The target is a DUF6916 domain-containing protein from Roseovarius, and the sequence shown may be just one domain of it. Its binding site is a surface of strands and neighbouring loops, faced by the second and third helices of a 74-residue minibinder.

Target sequence: MKLTAALFEPHVGEDIIVHLDDGTPFPLKLENVNRATGPTAQGPDTDAADCTVFSLGLAGPPQPVIKALTYPMTLPGHDPIHLFISPHAQDDDATYYNIAVT

Starting binder: SLKIMKEKIKAKLKALIEKSSDEDSEEYIQLRKHAKEVLDSVDDVDVDSDNEKYFKFLETIVKNFTFYYDLLQQ

The two are predicted to dock like this:
Amino acid sequence: MKLTAALFEPHVGEDIIVHLDDGTPFPLKLENVNRATGPTAQGPDTDAADCTVFSLGLAGPPQPVIKALTYPMTLPGHDPIHLFISPHAQDDDATYYNIAVT
Amino acid sequence: SLKIMKEKIKAKLKALIEKSSDEDSEEYIQLRKHAKEVLDSVDDVDVDSDNEKYFKFLETIVKNFTFYYDLLQQ
């Protein structure tokens, strides 16, 4: 299945459940979807519904910090997907994660 | 300029791969794997104003990888 930005955009403000290696559900709040463009990085790139190059910004508690790995994650109404999640910033309130889809 | 941006992206990715090359933990293995994937992607993209958003997207990814590398060193 080819992932698109439009799949995630309705869920901004909601939790995505990341399933850790031990089976622990780890909720991360989807804060933003950032669409990108490029001649080779976007499929049918003139159609907003088909944007295939994008990033997700997510927030979790300040601790624990989950390792940068590929995790199964659950998006409501969809089969589990597997995406690489990496922490990219941290403050007193949260650790922030990024998923880049290329 | 975009040419300078492209070359900086490539240089940072190569440096991340090299300085983590002796590390065997899964965190470093995954970092190198994904850095190499981005490095291969950036090589394929022409320096062209139509690609500016794509290079800025990759620059953000490189900043994220650099942050994570620094976190692992703590």
């Amino acid at each position: 299945m080819k992932l698109t930005a439009a799949l995630f955009e309705p869920h901004v403000g909601e939790d995505i459940i990341v399933h850790l290696d031990d089976g622990t559900p780890f909720p991360l709040k989807l804060e933003n979807v950032n669409r990108a463009t490029g001649p080779t990085a976007q499929g049918p790139d003139t159609d907003a519904a088909d944007c295939t190059v994008f990033s997700l910004g997510l927030a979790g508690p300040p601790q624990p910090v989950i390792k940068a790995l590929t995790y199964p994650m659950t998006l409501p109404g969809h089969d589990p997907i597997h995406l690489f999640i990496s922490p990219h910033a941290q403050d007193d309130d949260a650790t922030y994660y990024n998923i880049a889809v290329t | 300029s975009l040419k300078i941006m492209k070359e900086k992206i490539k240089a940072k990715l190569k440096a991340l791969i090299e300085k983590s090359s002796d590390e065997d933990s899964e965190e470093y293995i995954q970092l190198r794997k994904h850095a190499k994937e981005v490095l291969d992607s950036v090589d394929d993209v022409d320096v062209d104003s139509d690609n500016e958003k794509y290079f800025k997207f990759l620059e953000t990814i490189v900043k994220n990888f650099t942050f994570y590398y620094d976190l692992l060193q703590q």

All structures and binding verdicts here are computed, and none has been checked by experiment. Each round edits the parent, the best binder so far.

What does p.Phe57Tyr, in the third helix, do?

Result: Predicted binding is weaker, so the parent stays. The binder's Phe57 lies against target Ala36, Val53, Phe54, Ser55, Ala100 and Thr102. A hydroxyl at the ring's tip may suit this largely nonpolar patch poorly, but the variant has no reliable placement to inspect.

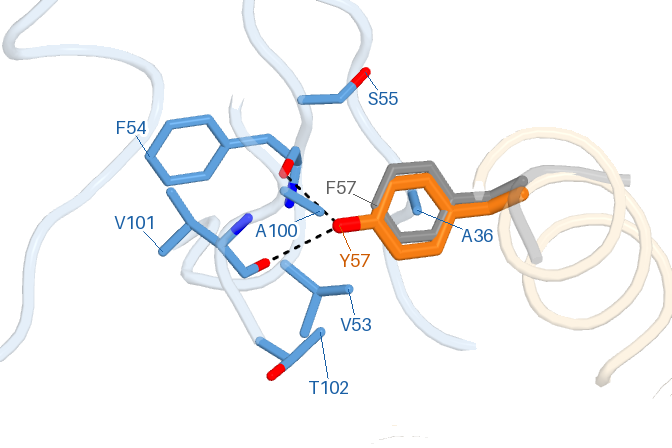
The edit p.Phe57Tyr near target Ala36, Val53 and Phe54, with the old side chain gray, the new one orange and target residues blue. Here and below, any dashes link polar atoms that lie close in one sampled model; a bond that most other predictions lack is treated as absent in the text.

How do p.Glu27Asp and p.Gln30Gly fare together in the second helix?

Result: The pair is expected to hurt and is dropped. Binder Glu27 forms a salt bridge with target Lys67, while binder Gln30 grazes target Ala68, Leu69 and Phe84. Aspartate shortens the acid's reach and glycine can loosen a helix, but the variant's position is uncertain and neither edit can be singled out.

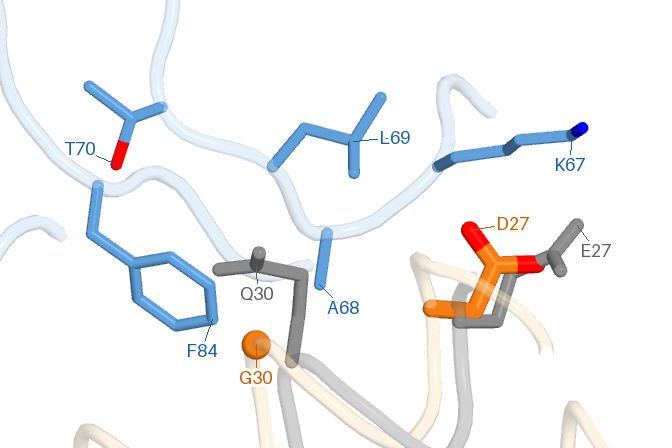
The edits p.Glu27Asp and p.Gln30Gly beside target Lys67, Leu69 and Phe84.

What about p.Gln30Leu on its own?

Result: It is predicted to destabilize the complex and is discarded. Leucine might seem a match for target Leu69 and Phe84, yet no dependable binding arrangement emerges. Glutamine's polar amide may matter here.

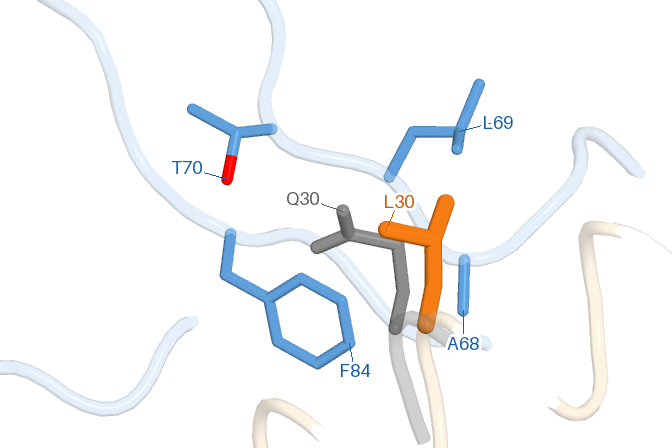
The edit p.Gln30Leu near target Leu69, Thr70 and Phe84.

What follows from p.Glu27Ile?

Result: Predicted binding weakens, and glutamate is retained. Isoleucine cannot pair with the charge of target Lys67, and its branched shape suits helices less well. Either could contribute, though the model cannot place this binder with confidence.

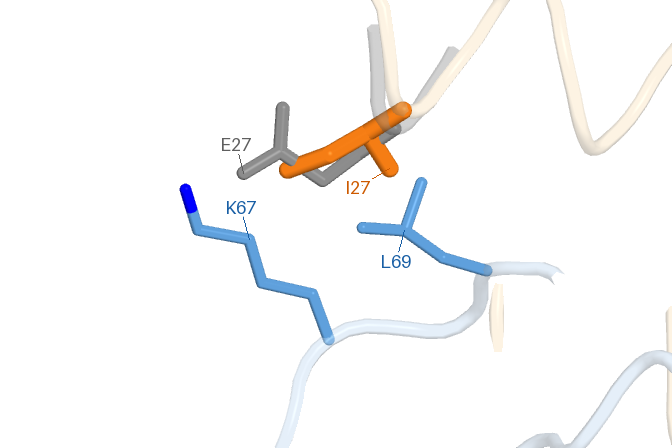
The edit p.Glu27Ile beside target Lys67 and Leu69.

What happens when p.Phe57His joins p.Phe67Thr?

Result: The combination is expected to hurt, leaving the parent unchanged. Binder Phe57 covers the patch around target Val53, and binder Phe67 rests on target Pro87, His88 and Ala89. Both replacements are smaller and more polar; how the variant docks is unclear, as is each edit's share.

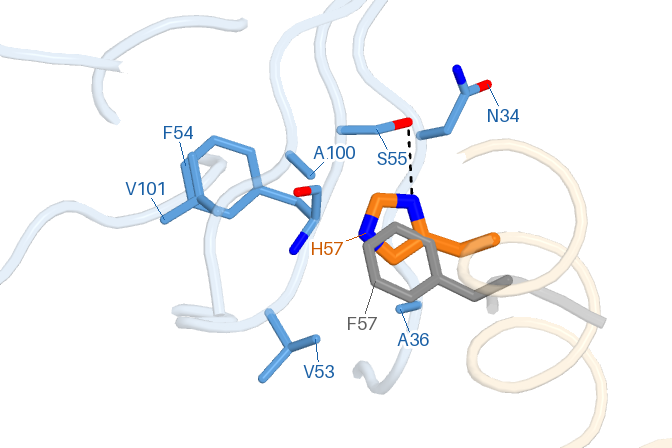
The edit p.Phe57His near target Ala36, Val53 and Phe54.

How does the third helix take p.Ile61Thr?

Result: The edit is predicted to destabilize the complex and is set aside. Binder Ile61 meets target Ala100. Threonine offers less nonpolar surface to that methyl group, a plausible cost, although no trustworthy docking confirms it.

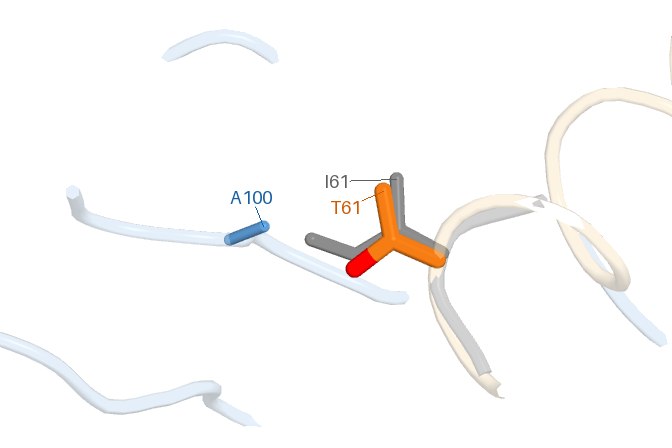
The edit p.Ile61Thr beside target Ala100.

What does p.Phe67Arg bring?

Result: Predicted binding is about the same, and the parent stays. Arginine gives up the ring's packing on target Pro87, His88 and Ala89, only brushing His88. The binder shifts, its Gln30 settling on target Phe84 and its Phe57 leaving target Thr102. The ring at 67 appears dispensable.

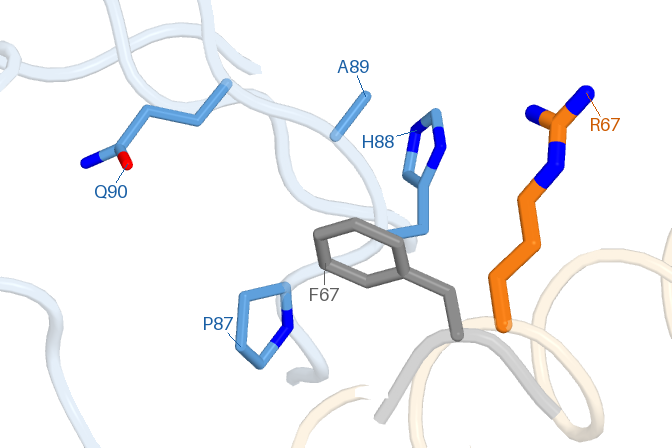
The edit p.Phe67Arg near target Pro87, His88 and Ala89.

And p.Phe67Gly at the same position?

Result: Predicted binding is stronger, and this becomes the parent. Gly67 hardly reaches target His88, but the binder moves: its Gln30, Tyr68 and Leu71 now pack against target Phe84, Ser86 and Pro87, respectively. It loses the salt bridge to target Lys67, a hydrogen bond to the backbone of target Ala68, and Phe57's contact with target Thr102. Removing the side chain perhaps lets the helix seat better.

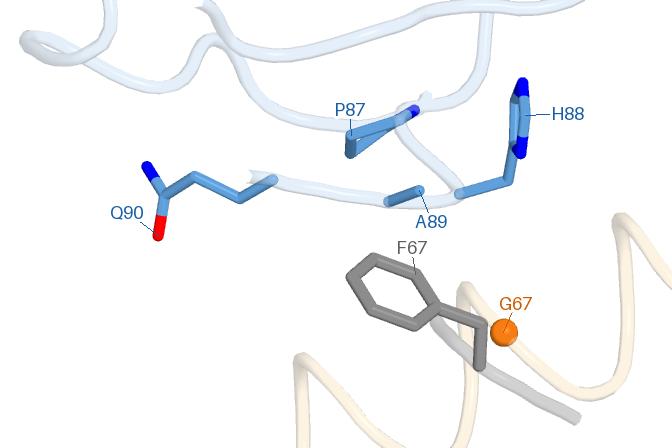
The edit p.Phe67Gly near target Pro87, His88 and Ala89.

What comes of p.Tyr54Met, earlier in that helix?

Result: It is expected to help and is carried forward. In the parent, Tyr54 only skims target Ala36, Thr37 and Val53. Met54 packs on Ala36 and Val53 and forms a backbone-to-backbone hydrogen bond with Ala36, while binder Lys53 gains a bond to the backbone of target Gly38. A slim, flexible side chain may let the loop come closer.

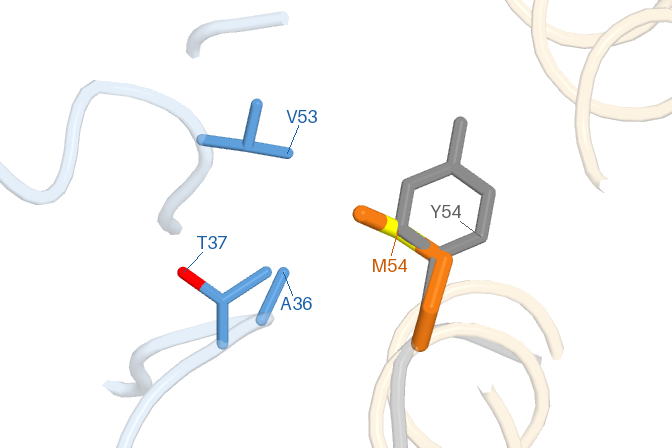
The edit p.Tyr54Met beside target Ala36, Thr37 and Val53.

Next door, what is the effect of p.Lys53Tyr?

Result: Predicted binding is weaker, so lysine remains. Binder Lys53 lies along target Ala36 and Thr37 and hydrogen-bonds to the Gly38 backbone. Tyrosine packs on Thr37, Gly38 and Pro39 without that bond, suggesting that the loop prefers a flexible donor to a ring.

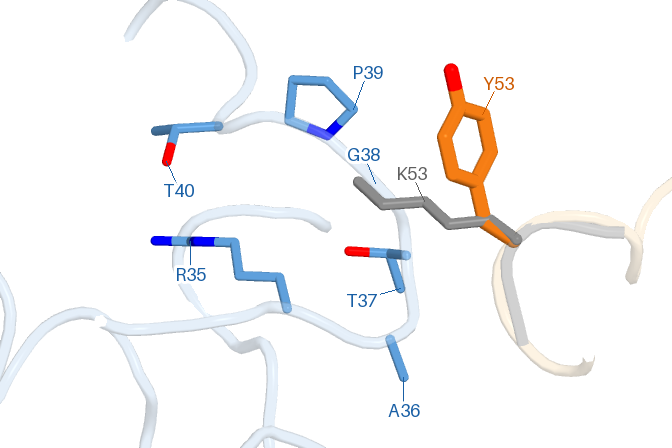
The edit p.Lys53Tyr near target Thr37, Gly38 and Pro39.

How do p.Glu26Asp and p.Ile61Trp behave together?

Result: They are predicted to destabilize the complex greatly and are dropped. Binder position 26 still grazes target Leu69, and 61 still meets target Ala100. However, binder Asn64 loses its hydrogen bond to target Asn98, and binder Leu71 leaves target Ala89. Tryptophan's bulk could be wedging the helix away, but the edits are not separated.

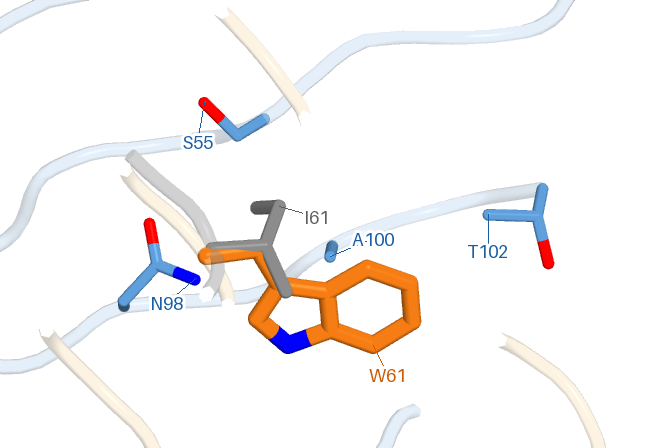
The edit p.Ile61Trp near target Asn98, Ala100 and Thr102.

What about p.Lys53Trp with p.Phe57Ile?

Result: This pair is expected to hurt and is not kept. Binder Trp53 holds only target Ala36, losing Thr37 and the Gly38 bond. Binder Ile57 keeps target Val53 and Phe54 but trades Ala36 and Ser55 for Arg35. Binder Met54 also lets go of Ala36. The loosened loop may outweigh new contacts from binder Ser41 to target Thr102 and binder Phe65 to target Phe84.

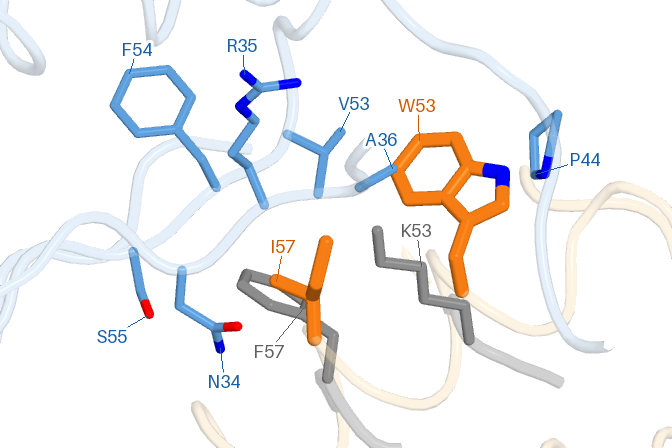
The edits p.Phe57Ile and p.Lys53Trp near target Arg35, Ala36 and Val53.

Where do p.Leu31Tyr and p.Phe57Trp lead?

Result: Together they are predicted to stabilize the complex, and both enter the parent. Binder position 31 has no lasting target contact either way. Trp57 keeps phenylalanine's packing, extends it to target Asn34 and Thr102, and hydrogen-bonds to target Ser55 and the Asn34 backbone. Binder Tyr68 swaps target Pro87 for Phe84. A broad ring with a hydrogen-bond donor plausibly suits this patch, though tryptophan is not tested alone.

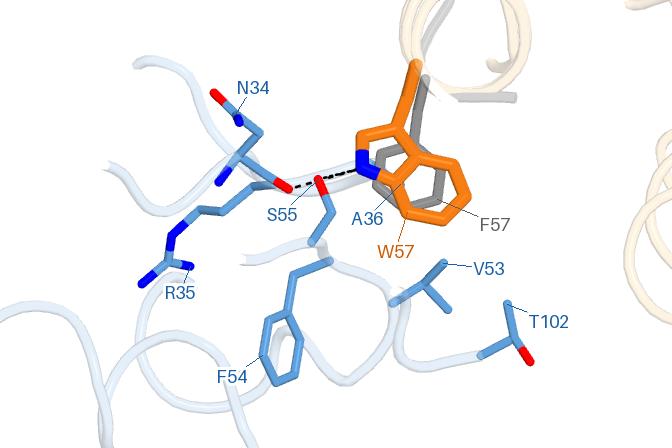
The edit p.Phe57Trp near target Asn34, Val53 and Ser55.

What do p.Lys33Val and p.Tyr68Ala do?

Result: Predicted binding strengthens, and both are adopted. Binder position 33 makes no persistent contact before or after. Binder Tyr68 lies on target Ala68, Phe84 and Ser86, whereas the alanine replacing it meets target His88. Binder Glu26 and Gln30 now pack on target Leu69, and binder Glu27 bonds to the target's Ala68 backbone. Losing the ring may make room for the second helix, although valine could contribute too.

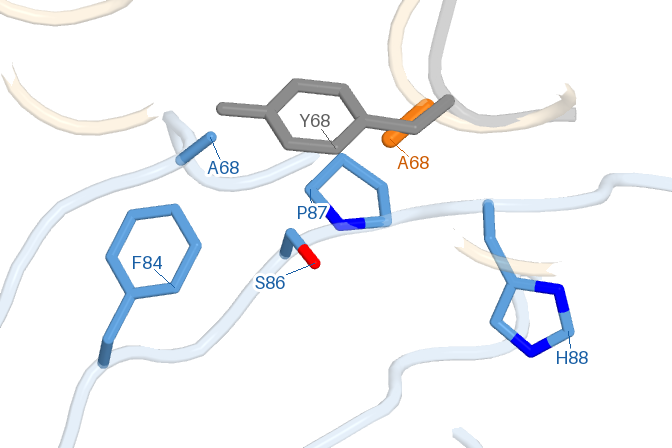
The edit p.Tyr68Ala near target Phe84, Ser86 and His88.

What does the charge reversal p.Glu37Lys change?

Result: It is expected to make little difference, and the parent stands. Either side chain makes only glancing contact with target Thr102, so charge here probably matters little.

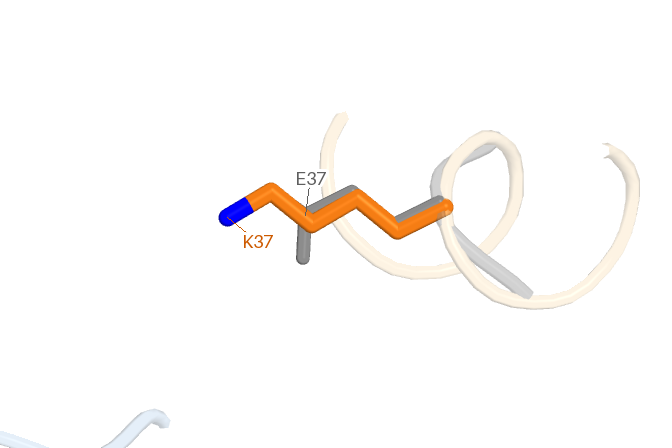
The edit p.Glu37Lys, with no target residue near enough to draw.

How does p.Asn64Thr compare?

Result: Predicted binding is essentially level, and asparagine stays. Threonine keeps the packing on target His88 and Asn98 but loses the hydrogen bonds to both. Binder Gln30 also loses its contact with target Leu69 and its bonds to target Thr70. The contacts do not explain why this costs so little.

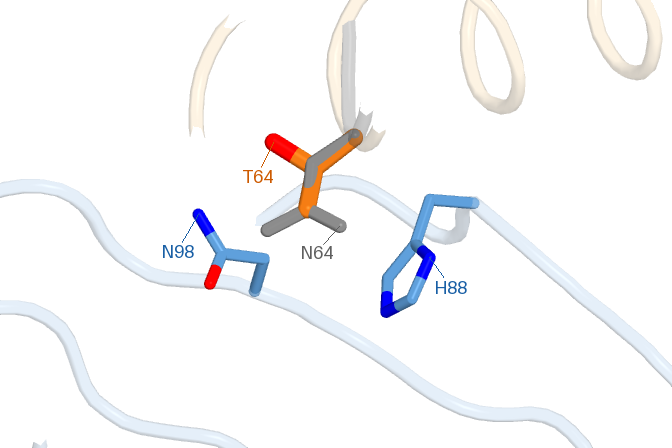
The edit p.Asn64Thr beside target His88 and Asn98.

What happens with p.Leu58Ala?

Result: The edit is expected to help and joins the parent. Neither residue steadily touches the target. Binder Ser41 gains packing on target Thr102, and binder Lys53 bonds to the backbone of target Pro39. Meanwhile binder Met54, Trp57 and Leu71 lose packing on target Ala36, Thr102 and Ala89, respectively. The effect looks indirect, perhaps a resettling of the helices.

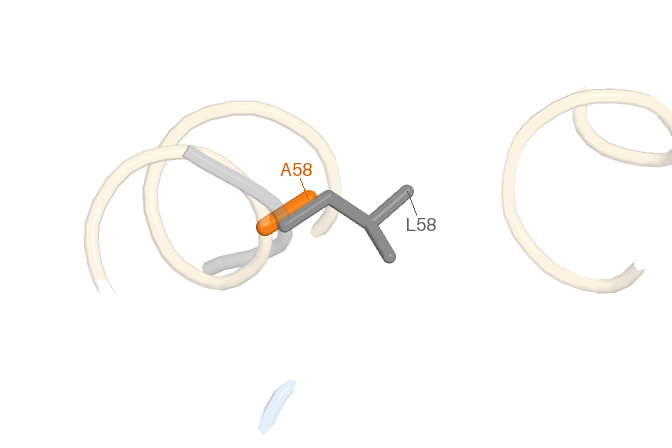
The edit p.Leu58Ala, with no target residue close enough to show.

What does p.Glu27Trp do in the second helix?

Result: Predicted binding is much weaker, and the parent is kept. Binder Glu27 lies against target Lys67 and Leu69 and bonds to the target's Ala68 backbone; tryptophan merely packs on that alanine. Binder Lys53 loses its bonds to target Gly38 and Pro39, and binder Ala68 leaves target His88, though binder Leu71 regains target Ala89. The large ring seems to disturb the whole interface.

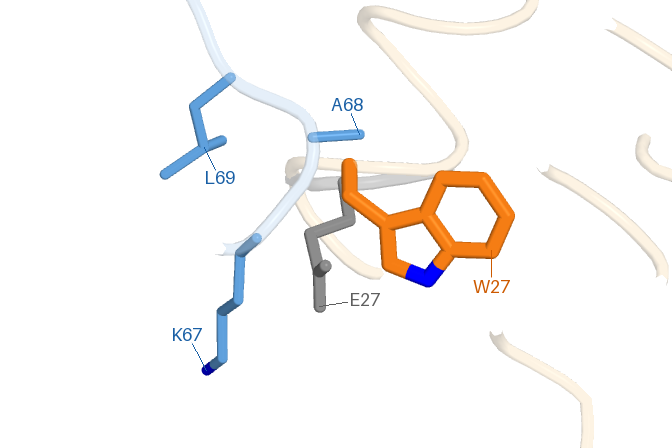
The edit p.Glu27Trp near target Lys67, Ala68 and Leu69.

The best design overall carries p.Leu31Tyr, p.Lys33Val, p.Tyr54Met, p.Phe57Trp, p.Leu58Ala, p.Phe67Gly and p.Tyr68Ala. Its predicted binding is far stronger than the starting binder's, and its interface is modelled with confidence.

Final binder: SLKIMKEKIKAKLKALIEKSSDEDSEEYIQYRVHAKEVLDSVDDVDVDSDNEKMFKWAETIVKNFTGAYDLLQQ

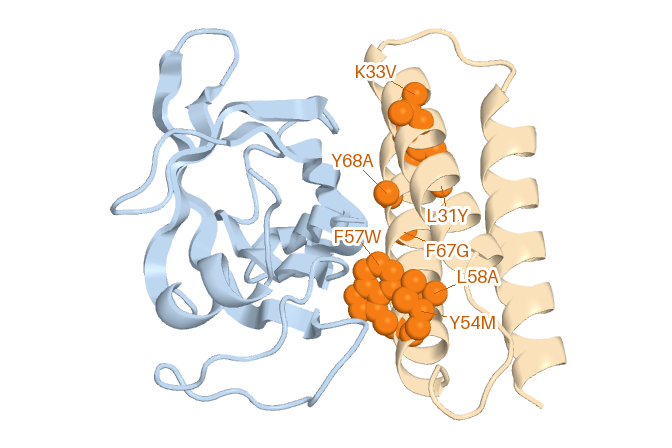
The whole final complex, with the target pale blue, the binder pale orange and side chains that differ from the start as orange spheres.

So what does this target want? The predictions favor tryptophan at binder position 57, covering target Ala36, Val53 and Phe54 while bonding to Asn34 and Ser55. Beside it they favor flexible side chains, with binder Lys53 bonding to the target's loop backbone and binder Met54 against target Val53. Binder Ile61 supplies a medium nonpolar contact with target Ala100, and binder Asn64 meets target His88 and Asn98, where threonine is tolerated. Small residues at binder 67 and 68 accompany Leu71's packing on target Pro87 and His88, and alanine is preferred at binder 58.

In the second helix, the predictions favor keeping polar Glu27 and Gln30 against the target's Lys67 to Thr70 stretch, with binder His34 on target Phe84. They discourage rings at binder 53, tyrosine at 57, threonine at 61, leucine at 30, and isoleucine or especially tryptophan at 27.